The target is a bacterial DUF4911 domain-containing protein.

Target sequence: MQVLPEECSVRNYLIDPYQIHYLRFIIEAYPGMAVVSTVDSTLGLVSIAVAPGCESDILQILEAERETLKLSEVDLNS

Starting nanobody binder, numbered sequentially rather than by an antibody scheme: DVQLQESGGGLVQAGGSLRLSCAASGSSISRYIVGWWRQAPGKEREFVARIAAGIPAGLADSVKGRFTISIDSAENTLALQMNRLKPEDTAVYYCFAYRSNYYWGQGTQVTVSS

In silico complex, binder last:
């Protein structure tokens, strides 16, 4: 039996800072799918670590809320 | 890494306008979240505005409607257009760039007289 490593995928977003709490509320309603970390609350910069296999569901949730959250994905990986 | 140099600060009367510029070197500004913070004498630093290439600007409530932030990728510069200036806008304005670390300019003084 072979145990394969599983990794969360991480995406970074700029968001309206007043909406960070709402983003956490939405994501935490789906336990085990993703974790939101606040990278810089003043900039409105958050990271979302998505469990393997949950990517399409999480992205669909985020797209549904994109306008309300003023959410934009930003590429900070080098 | 990126190096940042602010310019455009000065003395202006209340109600006037001023345009700050931040020149980036060593790297393309479009790779970073960039923006401005300010610090008035005796006060903590205050966020002013941030922007990233292709992403709408975020501005502090205190400056919305009066300040505009923009990137010029061709010139590798960041600008802050400040209109309808008030004495409470008096501060040293610092340009920043963020990607994994923060990079800061040296600051430029803006003074708004009554």
């Amino acid at each position: 039996m072979q145990v394969l490593p599983e990794e969360c995928s991480v995406r970074n977003y700029l968001i309206d800072p007043y909406q960070i709490h709402y983003l956490r509320f939405i994501i935490e309603a789906y336990p085990g799918m993703a974790v939101v970390s606040t990278v810089d609350s003043t900039l409105g910069l958050v990271s979302i670590a998505v469990a393997p296999g949950c990517e399409s569901d999480i992205l669909q949730i985020l797209e549904a809320e994109r306008e309300t959250l003023k959410l934009s994905e930003v590429d900070l990986n080098s | 890494d990126v190096q940042l140099q602010e310019s455009g600060g000065g003395l202006v009367q209340a109600g006037g306008s001023l345009r700050l510029s931040c020149a980036a070197s060593g790297s393309s500004i479009s790779r970073y979240i960039v923006g401005w913070w300010r610090q008035a004498p005796g006060k903590e630093r205050e966020f002013v505005a941030r922007i990233a290439a292709g992403i709408p600007a975020g501005l502090a409530d205190s400056v919305k409607g009066r300040f505009t932030i923009s990137i010029d990728s061709a010139e590798n510069t960041l600008a802050l257009q400040m209109n309808r200036l008030k004495p409470e806008d008096t501060a040293v304005y610092y340009c920043f760039a963020y990607r994994s670390n923060y990079y800061w300019g040296q600051g430029t003084q803006v003074t708004v007289s009554s």

Binding has not been measured; every structure and outcome here is a computed prediction.

## Trial 1: R50F

Binder R50, in CDR2, rests against target L14 and L43 and hydrogen-bonds to the L43 backbone. Should we expect R50F to improve the binder?

Result: No, expect a large decline, with no reliable pose. Phenylalanine cannot donate that hydrogen bond, a likely cause. The starting design remains the baseline.

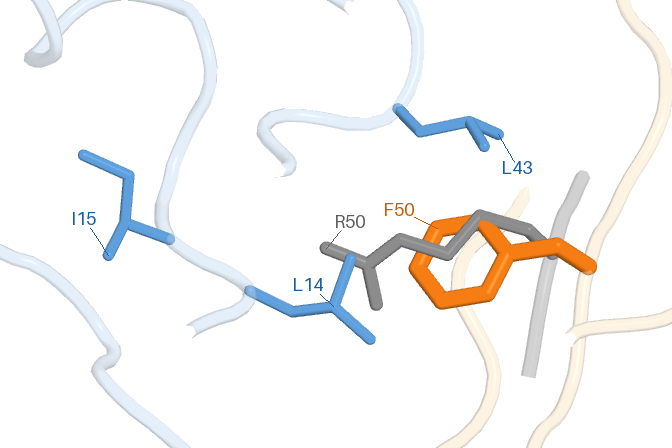
R50F near target L14, I15 and L43, with the old side chain gray, the new one orange and target residues blue. Dashes in these pictures mark polar contacts in a single prediction; only those that persist from model to model count as bonds in the text.

## Trial 2: R50H/R99I/S100P

Besides R50, these swaps replace two CDR3 residues: R99, which touches target L76 and bonds to the D75 backbone, and S100, which has no steady partner. Does predicted affinity go up or down?

Result: Far down, and no dependable complex emerges. Losing R50 may suffice, but the swaps are not separated.

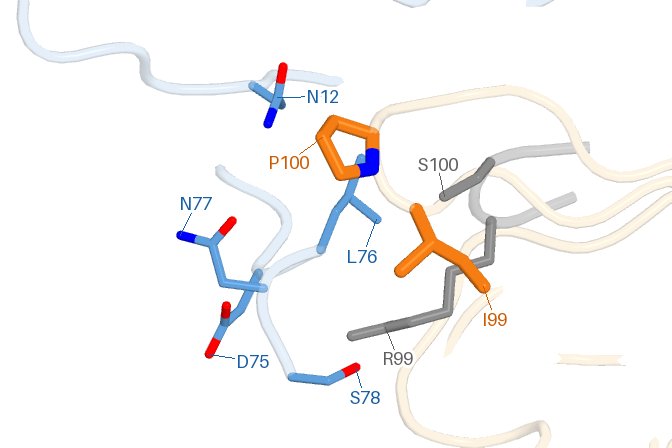
R99I/S100P near target D75, L76, N77 and S78.

## Trial 3: Y102I

Binder Y102, in CDR3, hydrogen-bonds to target D40 and leans on L43. Should Y102I go into affinity maturation?

Result: No; it severely undermines predicted binding and leaves the pose uncertain. Isoleucine probably lacks both the reach and the polar tip to engage target D40.

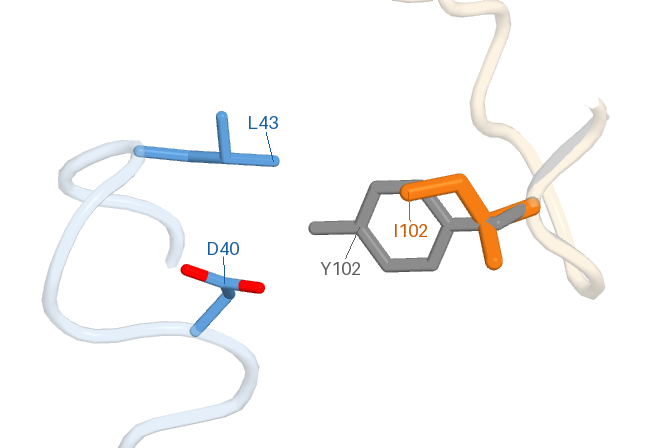
Y102I laid onto the baseline pose, beside target D40 and L43.

## Trial 4: R50W/A52I/Y98L

Binder R50 holds target L14 and L43, A52 in CDR2 grazes target L14, and Y98 in CDR3 meets target L45. Is this variant predicted to be less sticky?

Result: Yes, much less, with no trustworthy placement. Losing the arginine's backbone bond plausibly contributes.

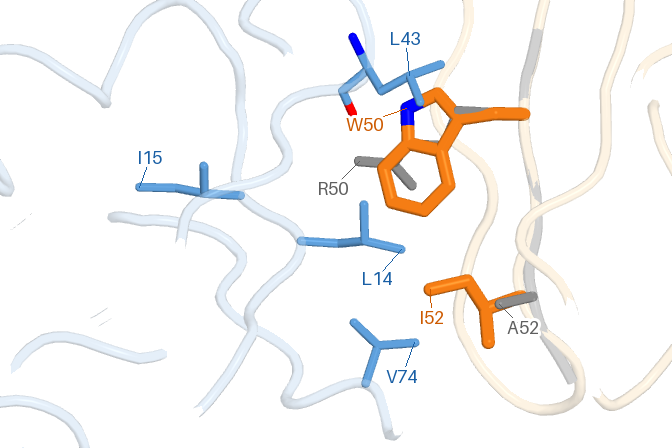
R50W/A52I laid onto the baseline pose, near target L14, I15, L43 and V74.

## Trial 5: Y98L

Binder Y98, which lies against target L45, now changes alone. What is the predicted consequence for binding?

Result: Decline. Leucine only brushes target L43, L45 and L76, suggesting that this hydrophobic patch needs the longer aromatic side chain.

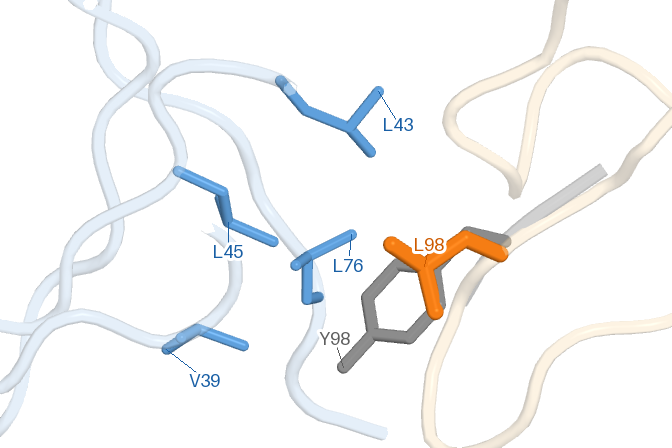
Y98L near target V39, L43, L45 and L76.

## Trial 6: R31F/Y102R

Binder R31, in CDR1, scarcely reaches target S78, while binder Y102 engages target D40 and L43. Should we expect an improvement from R31F/Y102R?

Result: No, expect a steep decline; the pose is unresolved. Arginine could in principle pair with target D40, but here that charge seems no substitute for tyrosine. R31F may also contribute.

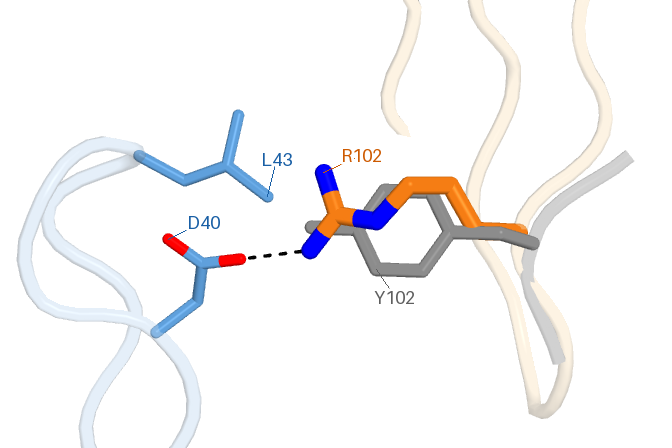
Y102R beside target D40 and L43.

## Trial 7: A52K/I55T/N101S

In CDR2, A52 grazes target L14, and I55 covers target L14, S72 and V74. CDR3's N101 has no lasting contact. Which way do these swaps push predicted affinity?

Result: Up, and this becomes the baseline. Binder K52 reaches target V74 and L76, T55 keeps only target S72, and S101 stays unengaged. Binder R99 moves its backbone bond from target D75 to L76. Lysine's long hydrocarbon stem may replace the packing lost at position 55, though no single swap can be credited.

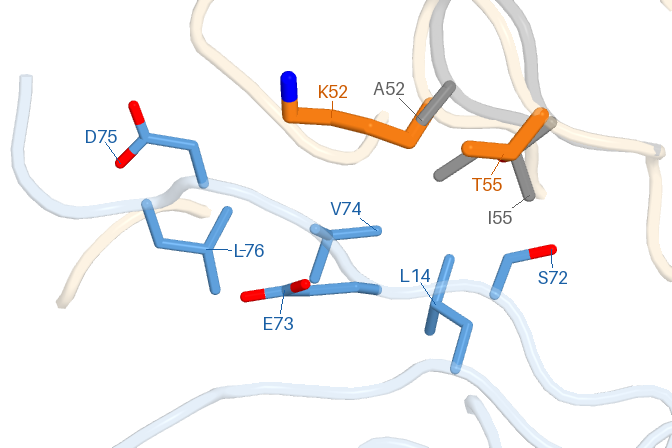
A52K/I55T near target L14, S72, V74 and L76.

## Trial 8: G58F/R99K

Binder G58, in CDR2, has no regular partner. Binder R99 now touches target L76 and N77 and bonds to the L76 and S78 backbones. Does G58F/R99K belong in affinity maturation?

Result: Yes; it boosts predicted binding, and both swaps join the baseline. F58 settles against target P17, and K99 retains target L76 packing and the S78 bond, while binder F47 loses target L43. An aromatic ring against proline could explain the gain, but neither swap is tested alone.

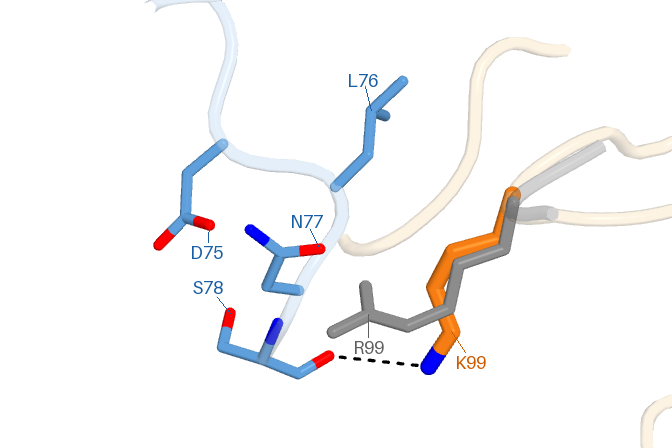
R99K near target D75, L76, N77 and S78.

## Trial 9: R50K/F58S/Y102G

Binder R50 now bonds to the backbones of target I15 and L43. F58 meets target P17, and Y102 bonds to target D40. Does the modelled binder become less sticky?

Result: Yes, far less, and no convincing pose remains. Shortening these side chains probably removes several supports at once, even though position 50 stays positive.

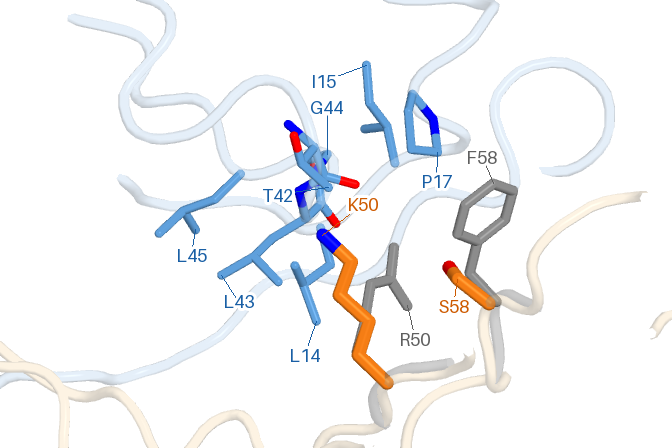
R50K/F58S laid onto the baseline pose, near target L14, I15, P17 and L43.

## Trial 10: I33L/R50Y

Binder I33, in CDR1, nestles among target L14, L45 and L76, while R50 grips the target backbone. What verdict describes the expected effect on binding?

Result: Decline. It is large, and the pose is unreliable. This fits the other R50 replacements, although I33L may share responsibility.

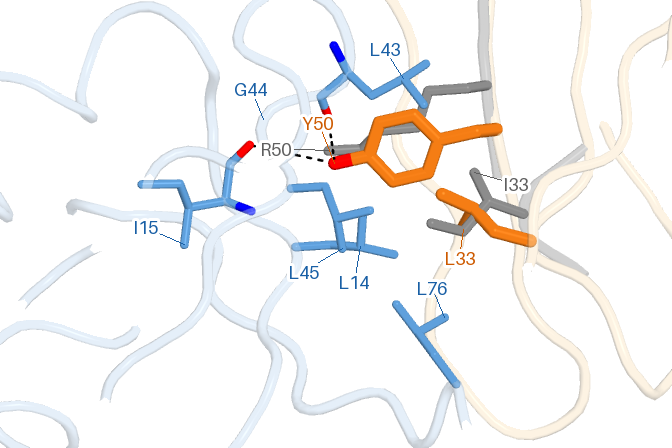
I33L/R50Y near target L14, I15, L43, L45 and L76.

## Trial 11: R31I

In the baseline, binder R31 hydrogen-bonds to the backbone of target S78. If we introduce R31I, should the binder improve?

Result: No, expect no meaningful change; the baseline keeps R31. Isoleucine merely skims target D75, L76 and S78, so the bond to the target's last residue appears dispensable.

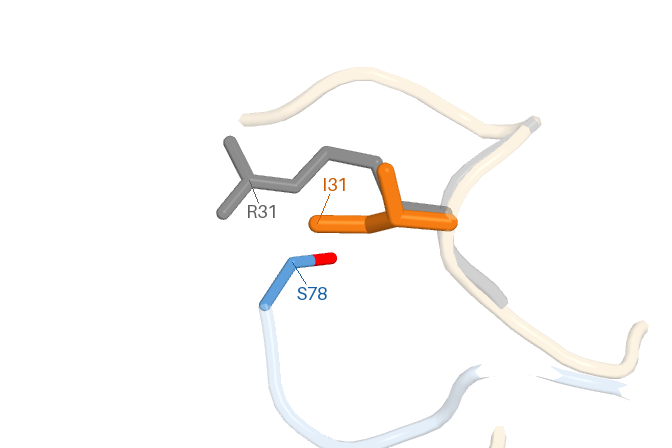
R31I beside target S78.

## Trial 12: T55I/F96Y

Binder T55 touches target S72, and CDR3's F96 sits against target L43. Does T55I/F96Y raise or lower predicted affinity?

Result: It lowers it. I55 regains target L14 and V74, and Y96 still meets target L43. Binder F58 and Y102 add packing with target D16 and D40 respectively, while binder K99 loses target L76. These contacts do not readily explain the decline.

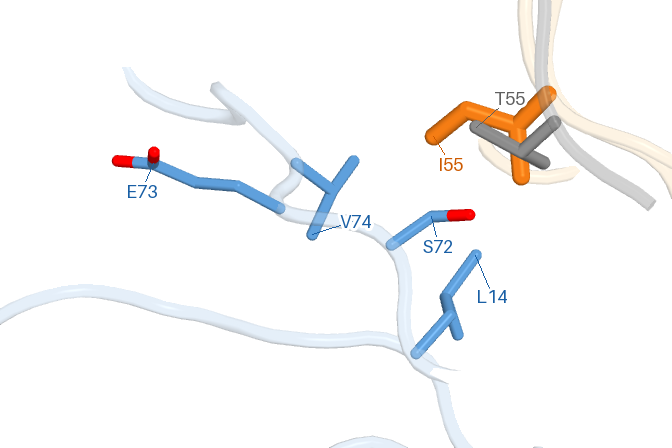
T55I near target L14, S72, E73 and V74.

## Trial 13: K52V/Y102H

Binder K52 lies along target V74, and Y102 bonds to target D40. Should this pair enter affinity maturation?

Result: No; predicted binding suffers greatly. V52 contacts target L14 and V74, but H102 hardly reaches target D40. The shorter ring's missing hydrogen bond is a likely contributor.

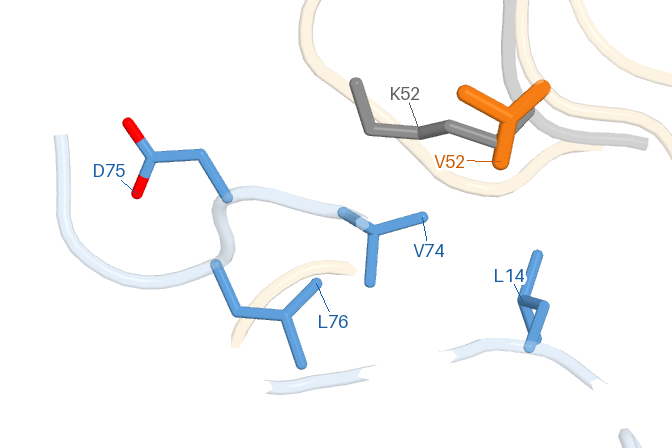
K52V near target L14, V74, D75 and L76.

## Trial 14: R50Y/Y98F

Binder R50 touches target L14 and L43 and bonds to the I15 and L43 backbones. Binder Y98 covers target L43 and L45. Should we expect a less sticky variant?

Result: Yes, by a wide margin. F98 preserves its position's packing, and binder F58 gains target L14 and I15. Y50 keeps its packing and bond with target L43 but loses L14 and I15, suggesting that arginine's ability to bridge backbone sites matters.

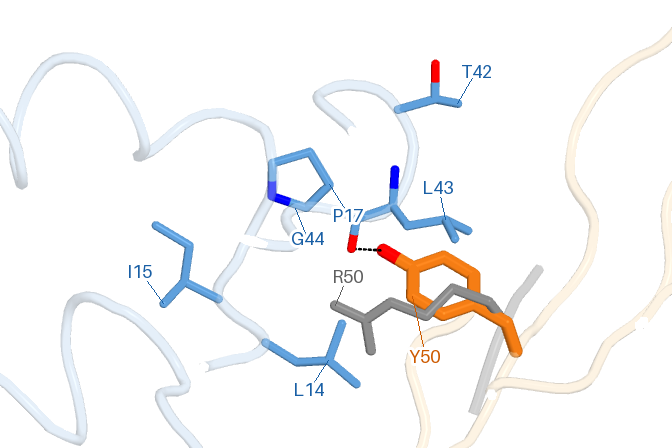
R50Y near target L14, I15 and L43.

## Trial 15: F58M/Y98G/Y102T

Binder F58 meets target P17, Y98 covers target L43 and L45, and Y102 bonds to target D40. What happens to computed binding?

Result: Decline. The drop is large and the pose shifts. M58 touches target D16, P17 and K70, and T102 still bonds to target D40, but G98 only grazes target L43. Framework residues W37 and F47 gain hydrogen bonds, while binder I33, F47 and R50 lose packing with target L76, T42 and L43 respectively. Removing the rings may unseat the interface.

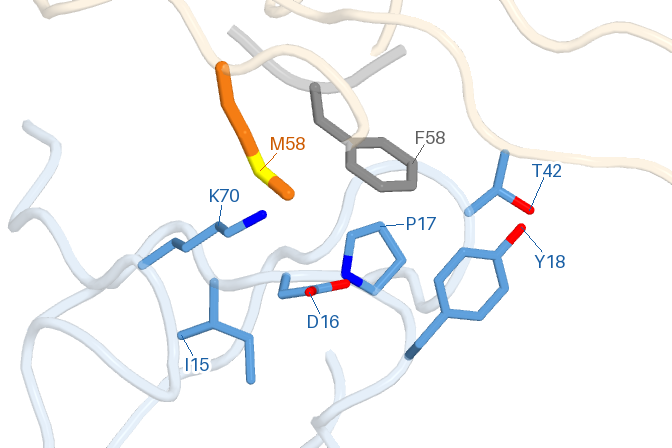
F58M near target D16, P17, Y18 and K70.

## Trial 16: K52R

Binder K52 rests on target V74. Would we expect K52R to improve the binder?

Result: No, expect a decline. Arginine still meets target V74, and binder K99 gains packing with target S78, so the contacts give no clear reason. Positive charge alone seems insufficient here.

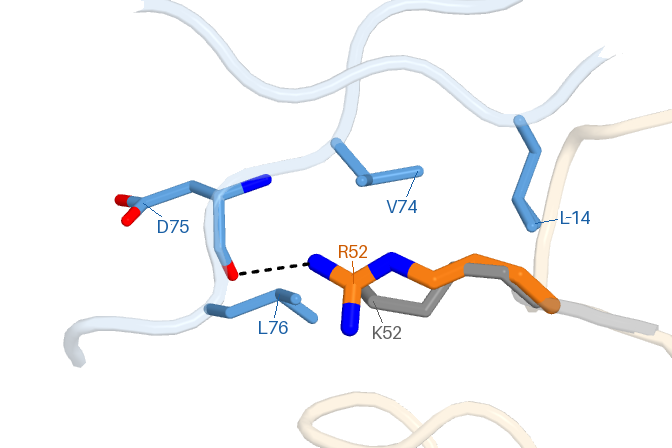
K52R near target L14, V74, D75 and L76.

## Trial 17: I33L

Binder I33 fits among target L14, L45 and L76. Does I33L alone move predicted affinity up or down?

Result: Sharply down. Leucine keeps target L14 and gains L43, but loses L45 and L76. Binder Y98 trades target L43 for L76, amid other small rearrangements. Since the two side chains are isomers, branching probably matters more than hydrophobicity alone.

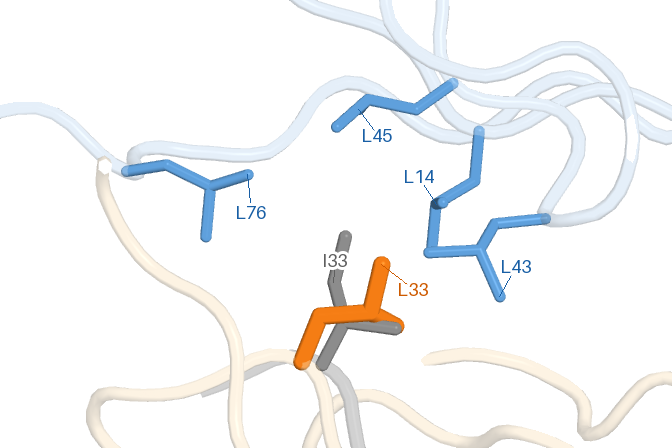
I33L among target L14, L43, L45 and L76.

## Trial 18: F96S

Binder F96 presses against target L43. Should F96S go into affinity maturation?

Result: Yes; predicted binding improves, making this the baseline. Serine has no persistent target contact, so its own contacts do not explain the gain. Removing the ring may let neighbors settle, as binder I33 and Y102 now also touch target L43.

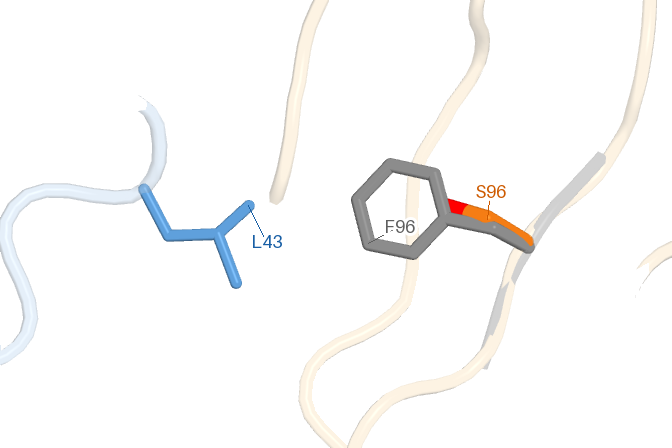
F96S beside target L43.

## What the predictions favor

The best design carries A52K/I55T/G58F/F96S/R99K/N101S and is predicted to bind far better than the start.

Final sequence: DVQLQESGGGLVQAGGSLRLSCAASGSSISRYIVGWWRQAPGKEREFVARIKAGTPAFLADSVKGRFTISIDSAENTLALQMNRLKPEDTAVYYCSAYKSSYYWGQGTQVTVSS

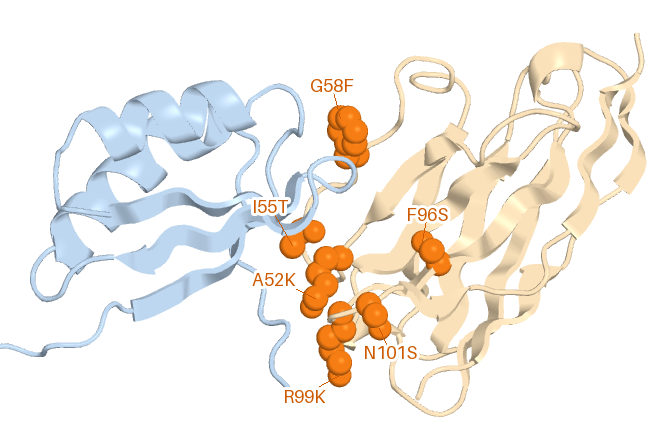
The final complex, with the target pale blue, the binder pale orange and the changed side chains as orange spheres.

The predictions favor a binder that fits closely around target L14, L43, L45 and L76 and hydrogen-bonds at the edges of that patch. Four binder positions appear to carry the interface. Position 33 wants beta-branched isoleucine, and 50 wants arginine to bridge the target I15 and L43 backbones. Position 98 wants an aromatic ring over target L43 and L45, and 102 wants tyrosine reaching target D40.

Around these, binder W37 and F47 rest on target T42. The favored binder residues K52, T55, F58 and K99 meet target V74, S72, P17 and L76 respectively, though they arrive in groups and their individual benefits are uncertain. Binder position 96 does better with small serine than with phenylalanine, and 31 tolerates isoleucine.

The predictions argue against replacing binder R50 or Y102, removing the ring at 98, or assuming that conservative swaps such as I33L and K52R are harmless.